Designing a minibinder against phosphoribosyl-ATP pyrophosphohydrolase

A leucine on one helix of the target lies where both helices of the starting binder meet its surface, with charged side chains close by. The target is phosphoribosyl-ATP pyrophosphohydrolase from an unclassified member of the Caudoviricetes, and the binder is a 63-residue miniprotein. Every structure and binding outcome described here is computed rather than measured.

Target sequence: MINQDDIEAMRPRMPHEKVADFIVAFKGSLDPRLWISLIDEELAEYRAETFGTHNHLKELCDLLYVSTGLSLTVPEHIGMLMRDDEREKSLKQQGQVSRALEEGLQYYGEDVFMEAFARVHDSNMSKLDSNGNPILREDGKVMKGPNYKKPDLTDLLEKAA

Starting binder: MFFLLRRARNEEDFKKFFKEQRKEEVEFLRSKGYENAEKIVDEILGGVEKIYMIIIAYNGKNR

Folding the sequences together gives this model.
């Protein structure tokens, strides 16, 4: 029988596991308000892109990435510490993200999206410098380092076309 | 907002955690006086459920 360690090593990692690896590696912010603002930015960028383009698929992946990041940086009970108006706004934001993800998944298909997400994750992990250190903006946003590699989604878009 | 959902490892876990998350958000909106709290939460979180169910199914299919 395959033991539990072998099973964990063989299975694909879930999106939340990948984003958690990113946050740990980059000492990412635990401030949910930063993540809320990043989600607003990604929603705007996603809406500005045309379906079927490299940038649109990338921004769709970024939406899942940052929305997952918010959920990982807020402890189970910290939602009770947010002001009521902030929590109400966050609920509306979640609806907008979910609608965008549903639309994009319908357009691209699950296989294309999940592979694109994995490549976007690898690209995000390449933001570390040569010594394994993150480069952080004053507000805690992770910046691109000298070894950063853009995701290449070209072959995936040919399949979806 | 997806606090309980990040624990999901399979479809059964997700359905359990989604029900708990839904309950908390409904209770929150009811506490603010929303008479239609369940409808509001279902419209917002219904998409979340669809997305996570797709992701879970995909990971099981491509094991």
């Amino acid at each position: 029988m395959i033991n539990q360690d072998d099973i964990e090593a063989m299975r694909p990692r879930m999106p939340h596991e990948k984003v958690a690896d990113f946050i740990v590696a980059f000492k990412g912010s635990l401030d949910p308000r930063l993540w809320i603002s990043l989600i607003d930015e990604e929603l705007a960028e996603y809406r500005a892109e045309t379906f079927g383009t490299h940038n649109h698929l990338k921004e769709l992946c970024d939406l899942l990435y940052v929305s997952t990041g918010l959920s990982l940086t807020v402890p189970e009970h910290i939602g009770m510490l947010m002001r009521d108006d902030e929590r109400e706004k966050s609920l509306k934001q979640q609806g907008q993200v979910s609608r965008a993800l549903e639309e994009g998944l319908q357009y691209y298909g699950e296989d294309v999206f999940m592979e694109a997400f994995a490549r976007v994750h690898d690209s995000n992990m390449s933001k570390l410098d040569s010594n394994g250190n993150p480069i952080l903006r004053e507000d805690g946003k992770v910046m691109k380092g000298p070894n950063y590699k853009k995701p290449d989604l070209t072959d995936l878009l040919e399949k979806a076309a | 907002m997806f606090f309980l959902l990040r624990r999901a490892r399979n479809e059964e876990d997700f359905k359990k955690f989604f029900k708990e998350q839904r309950k908390e958000e409904v209770e929150f909106l009811r506490s603010k006086g929303y008479e239609n709290a369940e409808k509001i939460v279902d419209e917002i979180l219904g998409g979340v459920e669809k997305i996570y169910m797709i992701i879970i199914a995909y990971n099981g299919k491509n094991r």

Each round makes one or more swaps in the baseline, the best binder so far.

Round 1. E25Q/I44A alters both binder helices. E25, in the first, forms a salt bridge with target R87, and I44, in the second, rests on target L91, Q94 and G95. The pair is a predicted gain for binding and becomes the baseline. The binder shifts: Q25 hydrogen-bonds to target R87, the A44 backbone to target S98, and Y34 to target E88. Alanine may let the helices approach more closely, though neither swap is tested alone.

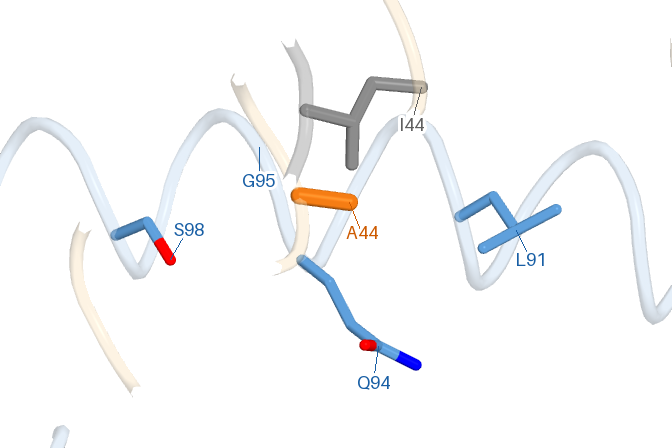
I44A beside target L91, Q94, G95 and S98, with the old side chain gray, the new one orange and target residues blue. In every panel, a dashed line is a polar contact in that particular model; the discussion ignores those that don't recur across predictions.

Round 2. Q25D/A44L replaces the glutamine bonded to target R87 and the alanine against target L91 and Q94. Relative to the baseline, it makes the predicted interaction weaker. No reliable pose emerges. Aspartate may be too short, or leucine too bulky.

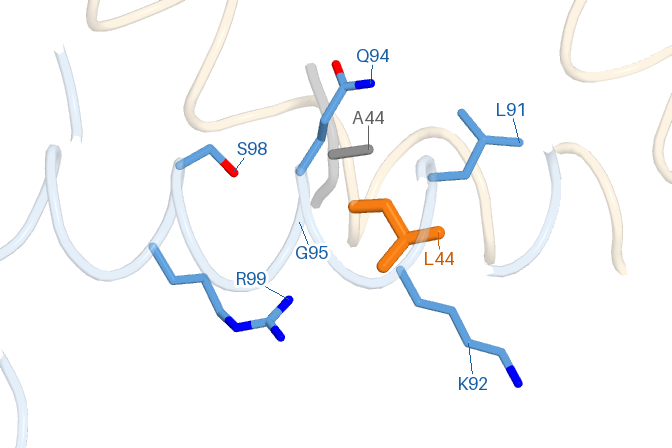
A44L among target L91, Q94, G95 and S98.

Round 3. A44M alone puts a long, flexible side chain where alanine meets target L91, Q94 and S98. The modelled interaction suffers badly, and the binder cannot be placed with confidence. Since methionine is also nonpolar, lack of room is the likely cause.

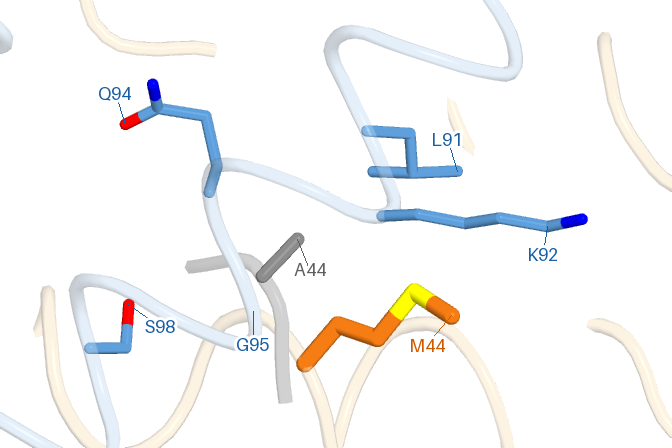
A44M beside target L91, Q94, G95 and S98.

Round 4. Q25T/F28N changes Q25, the partner of target R87, and F28, whose ring lies across target D84, R87, E88 and L91. In the model, it appears to impair binding severely. The pose becomes uncertain, perhaps because the shorter side chains cover too little of the target helix.

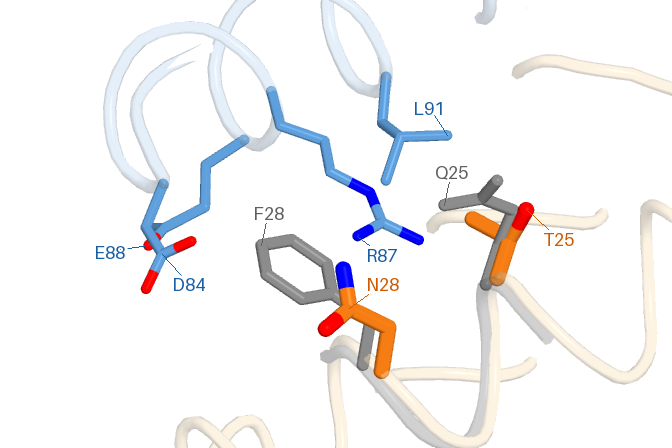
Q25T/F28N laid onto the earlier design's pose, with target D84, R87, E88 and L91.

Round 5. A44S/I51Y adds a hydroxyl beside target L91 and Q94 and replaces the isoleucine touching target L64 and L101. It is a large predicted loss for binding, leaving no dependable pose. Burying either hydroxyl could be costly, and tyrosine may not fit between the leucines.

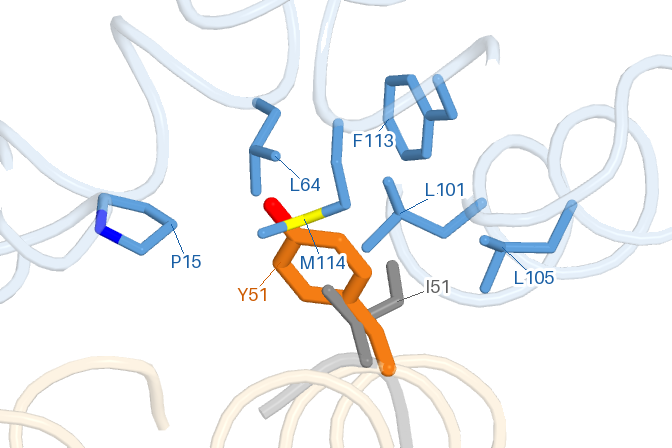
I51Y among target L64, L101, L105 and F113.

Round 6. L29T/L45A shortens L29, which contacts target L91, and L45, which only grazes target Q94 and S98. Against the baseline, the computed interaction is much weaker. No convincing complex forms. The leucines may support the binder's own fold as well as its contact with the target.

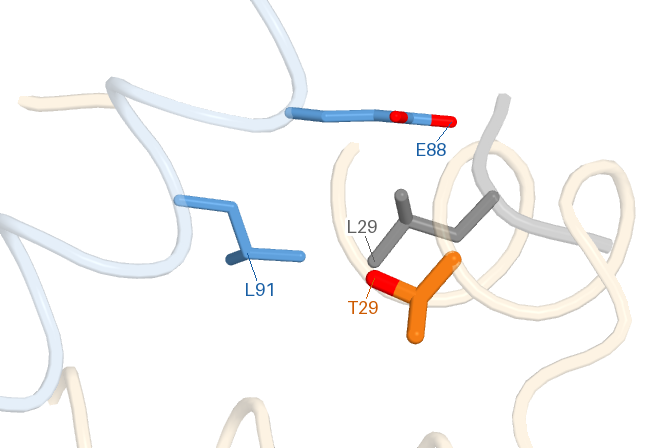
L29T beside target E88 and L91.

Round 7. Q25S/F28Y shortens the side chain bonded to target R87 and adds a hydroxyl to the ring over target E88 and L91. The predicted interaction suffers greatly, and the binder's placement is unresolved. Keeping a ring at binder position 28 is evidently not sufficient: serine may fall short of the arginine, or the tyrosine hydroxyl may fit poorly.

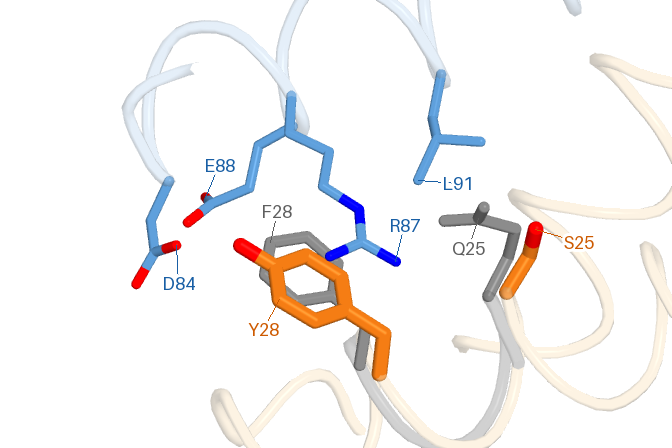
Q25S/F28Y laid onto the earlier design's pose, with target D84, R87, E88 and L91.

Round 8. I56A trims a second-helix side chain that leans on target M14. As modelled, it appears to enhance binding, and it is carried forward. A56 makes no lasting contact, while binder N59 moves from target P12 to M14. Removing bulk may help this end of the helix settle.

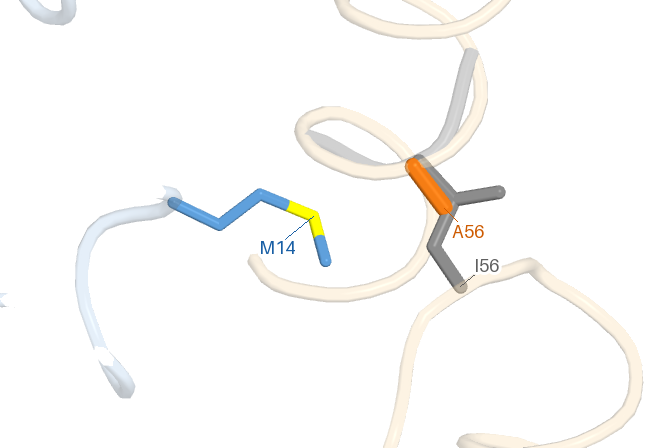
I56A beside target M14.

Round 9. Q21E/Y58R changes Q21, which has no regular target partner, and Y58, which hydrogen-bonds to target D111 and touches target M114. The pair is predicted to be roughly binding-neutral and is not kept. R58 forms salt bridges with target E110 and D111, but binder K50 loses its bridge to target E102, so the effects may cancel.

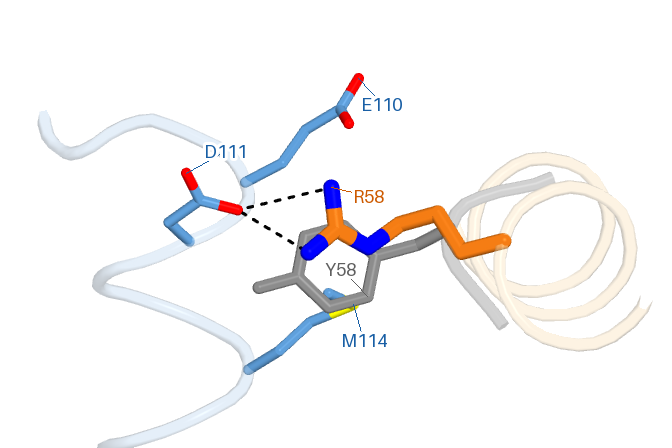
Y58R with target E110, D111 and M114.

Round 10. A44L/I54E enlarges the alanine against target L91 and Q94 and puts an acid where I54 touches target E110. Relative to the baseline, it makes the predicted interaction far weaker. There is no trustworthy pose, but crowding by the leucine and repulsion between the glutamates are both plausible.

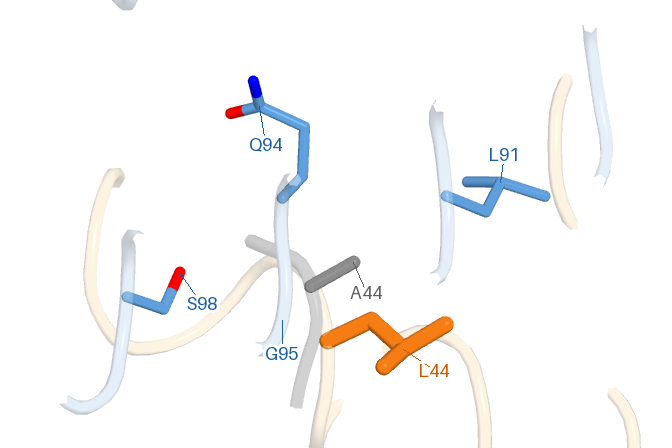
A44L beside target L91, Q94, G95 and S98.

Round 11. F28Q/A44T removes the ring over target D84, R87, E88 and L91 and puts a branched residue where alanine meets target L91 and Q94. The modelled interaction suffers heavily. The binder moves, Q28 meets target I78, and Q25 loses target R87 and L91. Either swap could have unseated it.

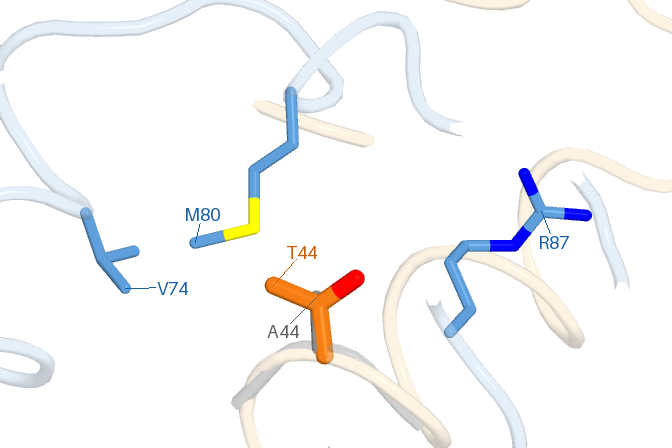
A44T with the old binder laid onto the new pose, near target V74, M80 and R87.

Round 12. R9K alters a binder loop residue that pairs with target E8 and lies near the like-charged target R11. In the model, it appears to leave binding essentially unaffected, and the baseline stands. Lysine keeps the salt bridge, suggesting that either positive side chain serves.

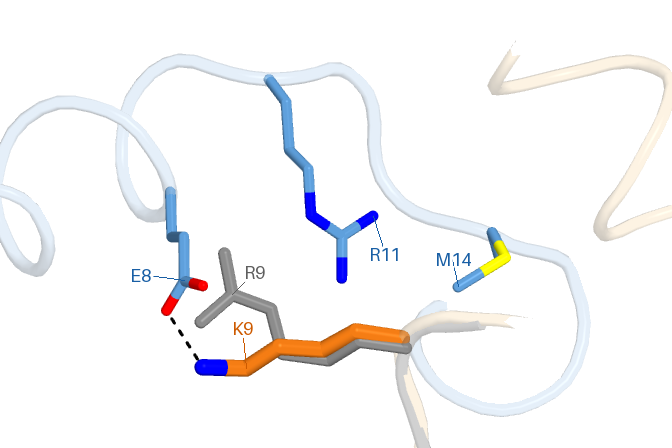
R9K with target E8, R11 and M14.

Round 13. M1V/F28Q replaces the binder's first residue, which touches target P75, and the ring covering target R87 and L91. It is a large computed loss for binding. In a displaced pose, V1 contacts target E76 and Q28 finds no stable partner. The resemblance to round 11 points toward loss of the ring, although F28Q is never tested alone.

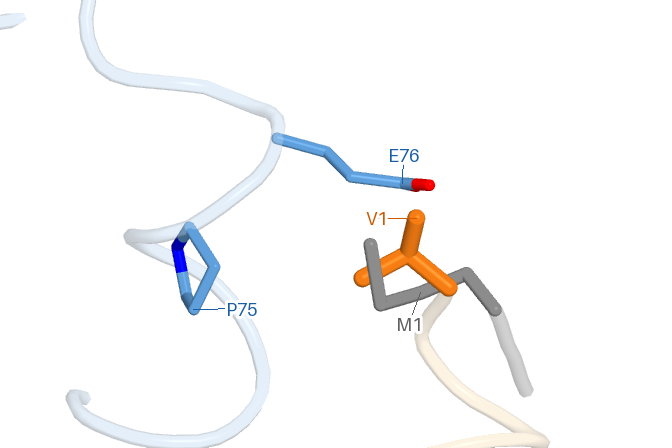
M1V with the old binder laid onto the new pose, near target P75 and E76.

Round 14. F28W/I55F enlarges F28, on target D84, R87, E88 and L91, and I55, on target M14, P15 and M114. Relative to the baseline, it makes the predicted interaction stronger, and both swaps are kept. W28 retains the same partners, while F55 also reaches target F117 and binder I51 gains target F113. Broader nonpolar contact probably helps, though the share of each swap is unknown.

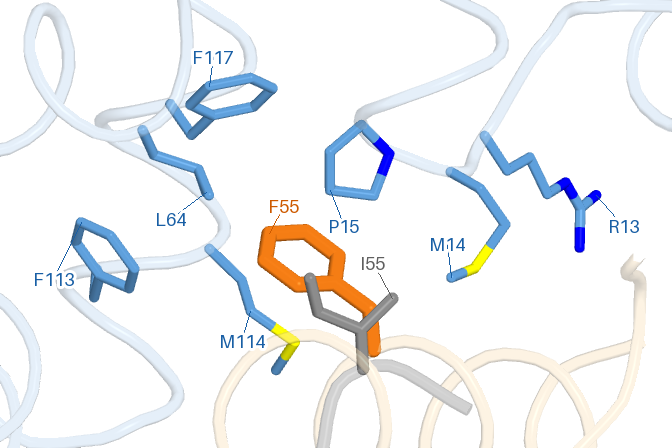
I55F among target M14, P15, F113, M114 and F117.

Round 15. L4D/V48F changes L4, a loop residue that brushes target E76, and V48, a second-helix residue whose contact is a backbone hydrogen bond to target S98. The modelled interaction benefits, and this variant becomes the baseline. D4 has no persistent contact, whereas F48 nestles among target L64, S67, Q94, V97, S98 and L101. Filling this pocket is the likelier explanation, but L4D may contribute.

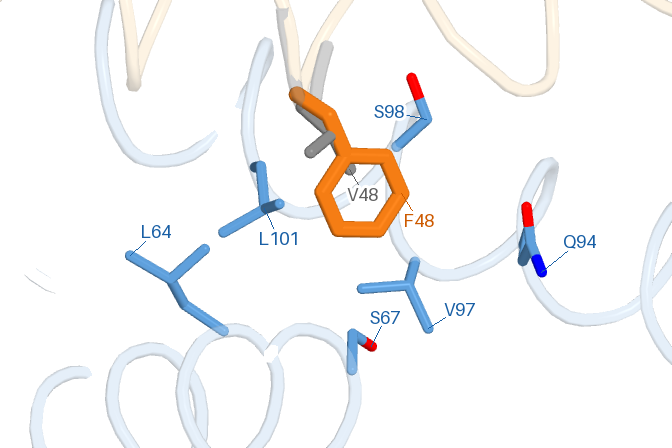
V48F among target L64, S67, Q94, V97, S98 and L101.

Round 16. Y52F/Y58R replaces Y52, which lies against target P15 and H16 and hydrogen-bonds to target T68, and Y58, which touches target M114. As modelled, it appears to leave binding about the same, and it is not adopted. F52 keeps the ring contacts without the hydrogen bond, and R58 bridges to target E110 and D111. These polar contacts may be worth little, or may offset each other.

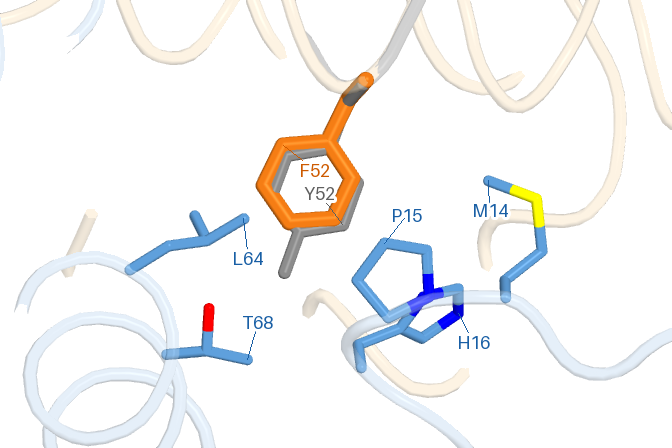
Y52F beside target P15, H16 and T68.

Round 17. F3Y/A44K changes a loop residue that skims target S71 and the alanine against target Q94. The pair is a predicted loss for binding. Y3 holds no contact, and K44 hydrogen-bonds to the backbone of target L91, but binder Q25, L29 and F48 lose target R87, L91 and L64, respectively. The long lysine may pry neighbouring contacts apart.

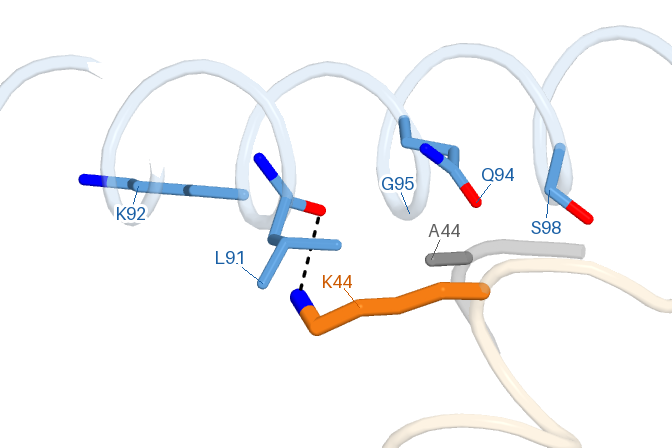
A44K among target L91, Q94, G95 and S98.

Round 18. F14L/F48H replaces a first-helix ring on target M14 and H16 and the ring in the pocket by target L64 and L101. Relative to the baseline, the predicted interaction is neither clearly stronger nor weaker, and the swaps are not kept. L14 only grazes its partners, while H48 loses target L64 but hydrogen-bonds to target S67. A polar ring may compensate for reduced packing with that bond.

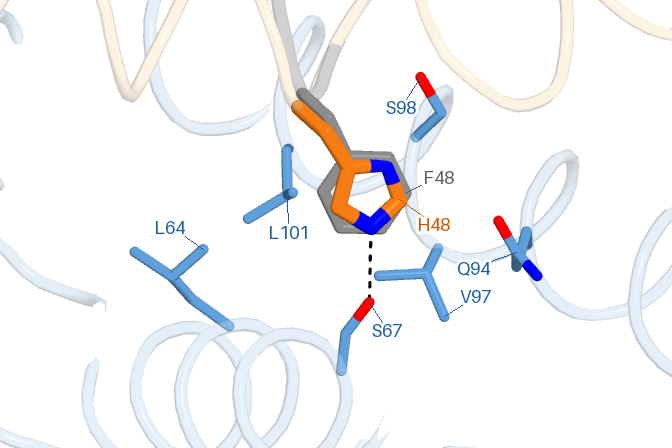
F48H among target L64, S67, Q94, V97, S98 and L101.

The best design overall comes from round 15 and carries L4D/E25Q/F28W/I44A/V48F/I55F/I56A. It is predicted to bind far better than the starting binder, with a confidently modelled interface.

Final binder: MFFDLRRARNEEDFKKFFKEQRKEQVEWLRSKGYENAEKIVDEALGGFEKIYMIFAAYNGKNR

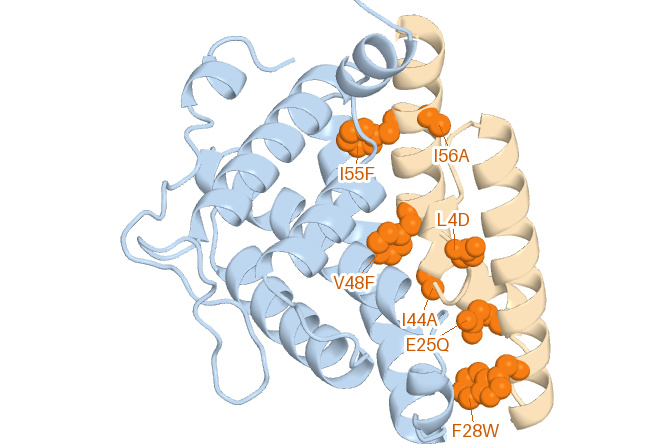
The final complex, with the target pale blue, the binder pale orange and side chains that differ from the start shown as orange spheres.

On the binder's first helix, the predictions favor tryptophan or phenylalanine at position 28, spread over target D84, R87, E88 and L91. Beside it they favor glutamine at 25 to reach target R87 and leucine at 29 against target L91. Variants with asparagine, glutamine or tyrosine at 28, or shorter residues at 25, all fare worse in the models, though each carries a second swap.

On the second helix, they favor alanine at 44, a ring at 48 in the pocket by target V97 and L101, isoleucine at 51 against target L64 and L101, phenylalanine at 55 toward target F117, and a small residue at 56. Added salt bridges from binder position 58 show no net predicted benefit, and an acid at 54, facing target E110, is suspect. The clearest thing to avoid is bulk at binder position 44, where methionine alone is enough to weaken predicted binding sharply.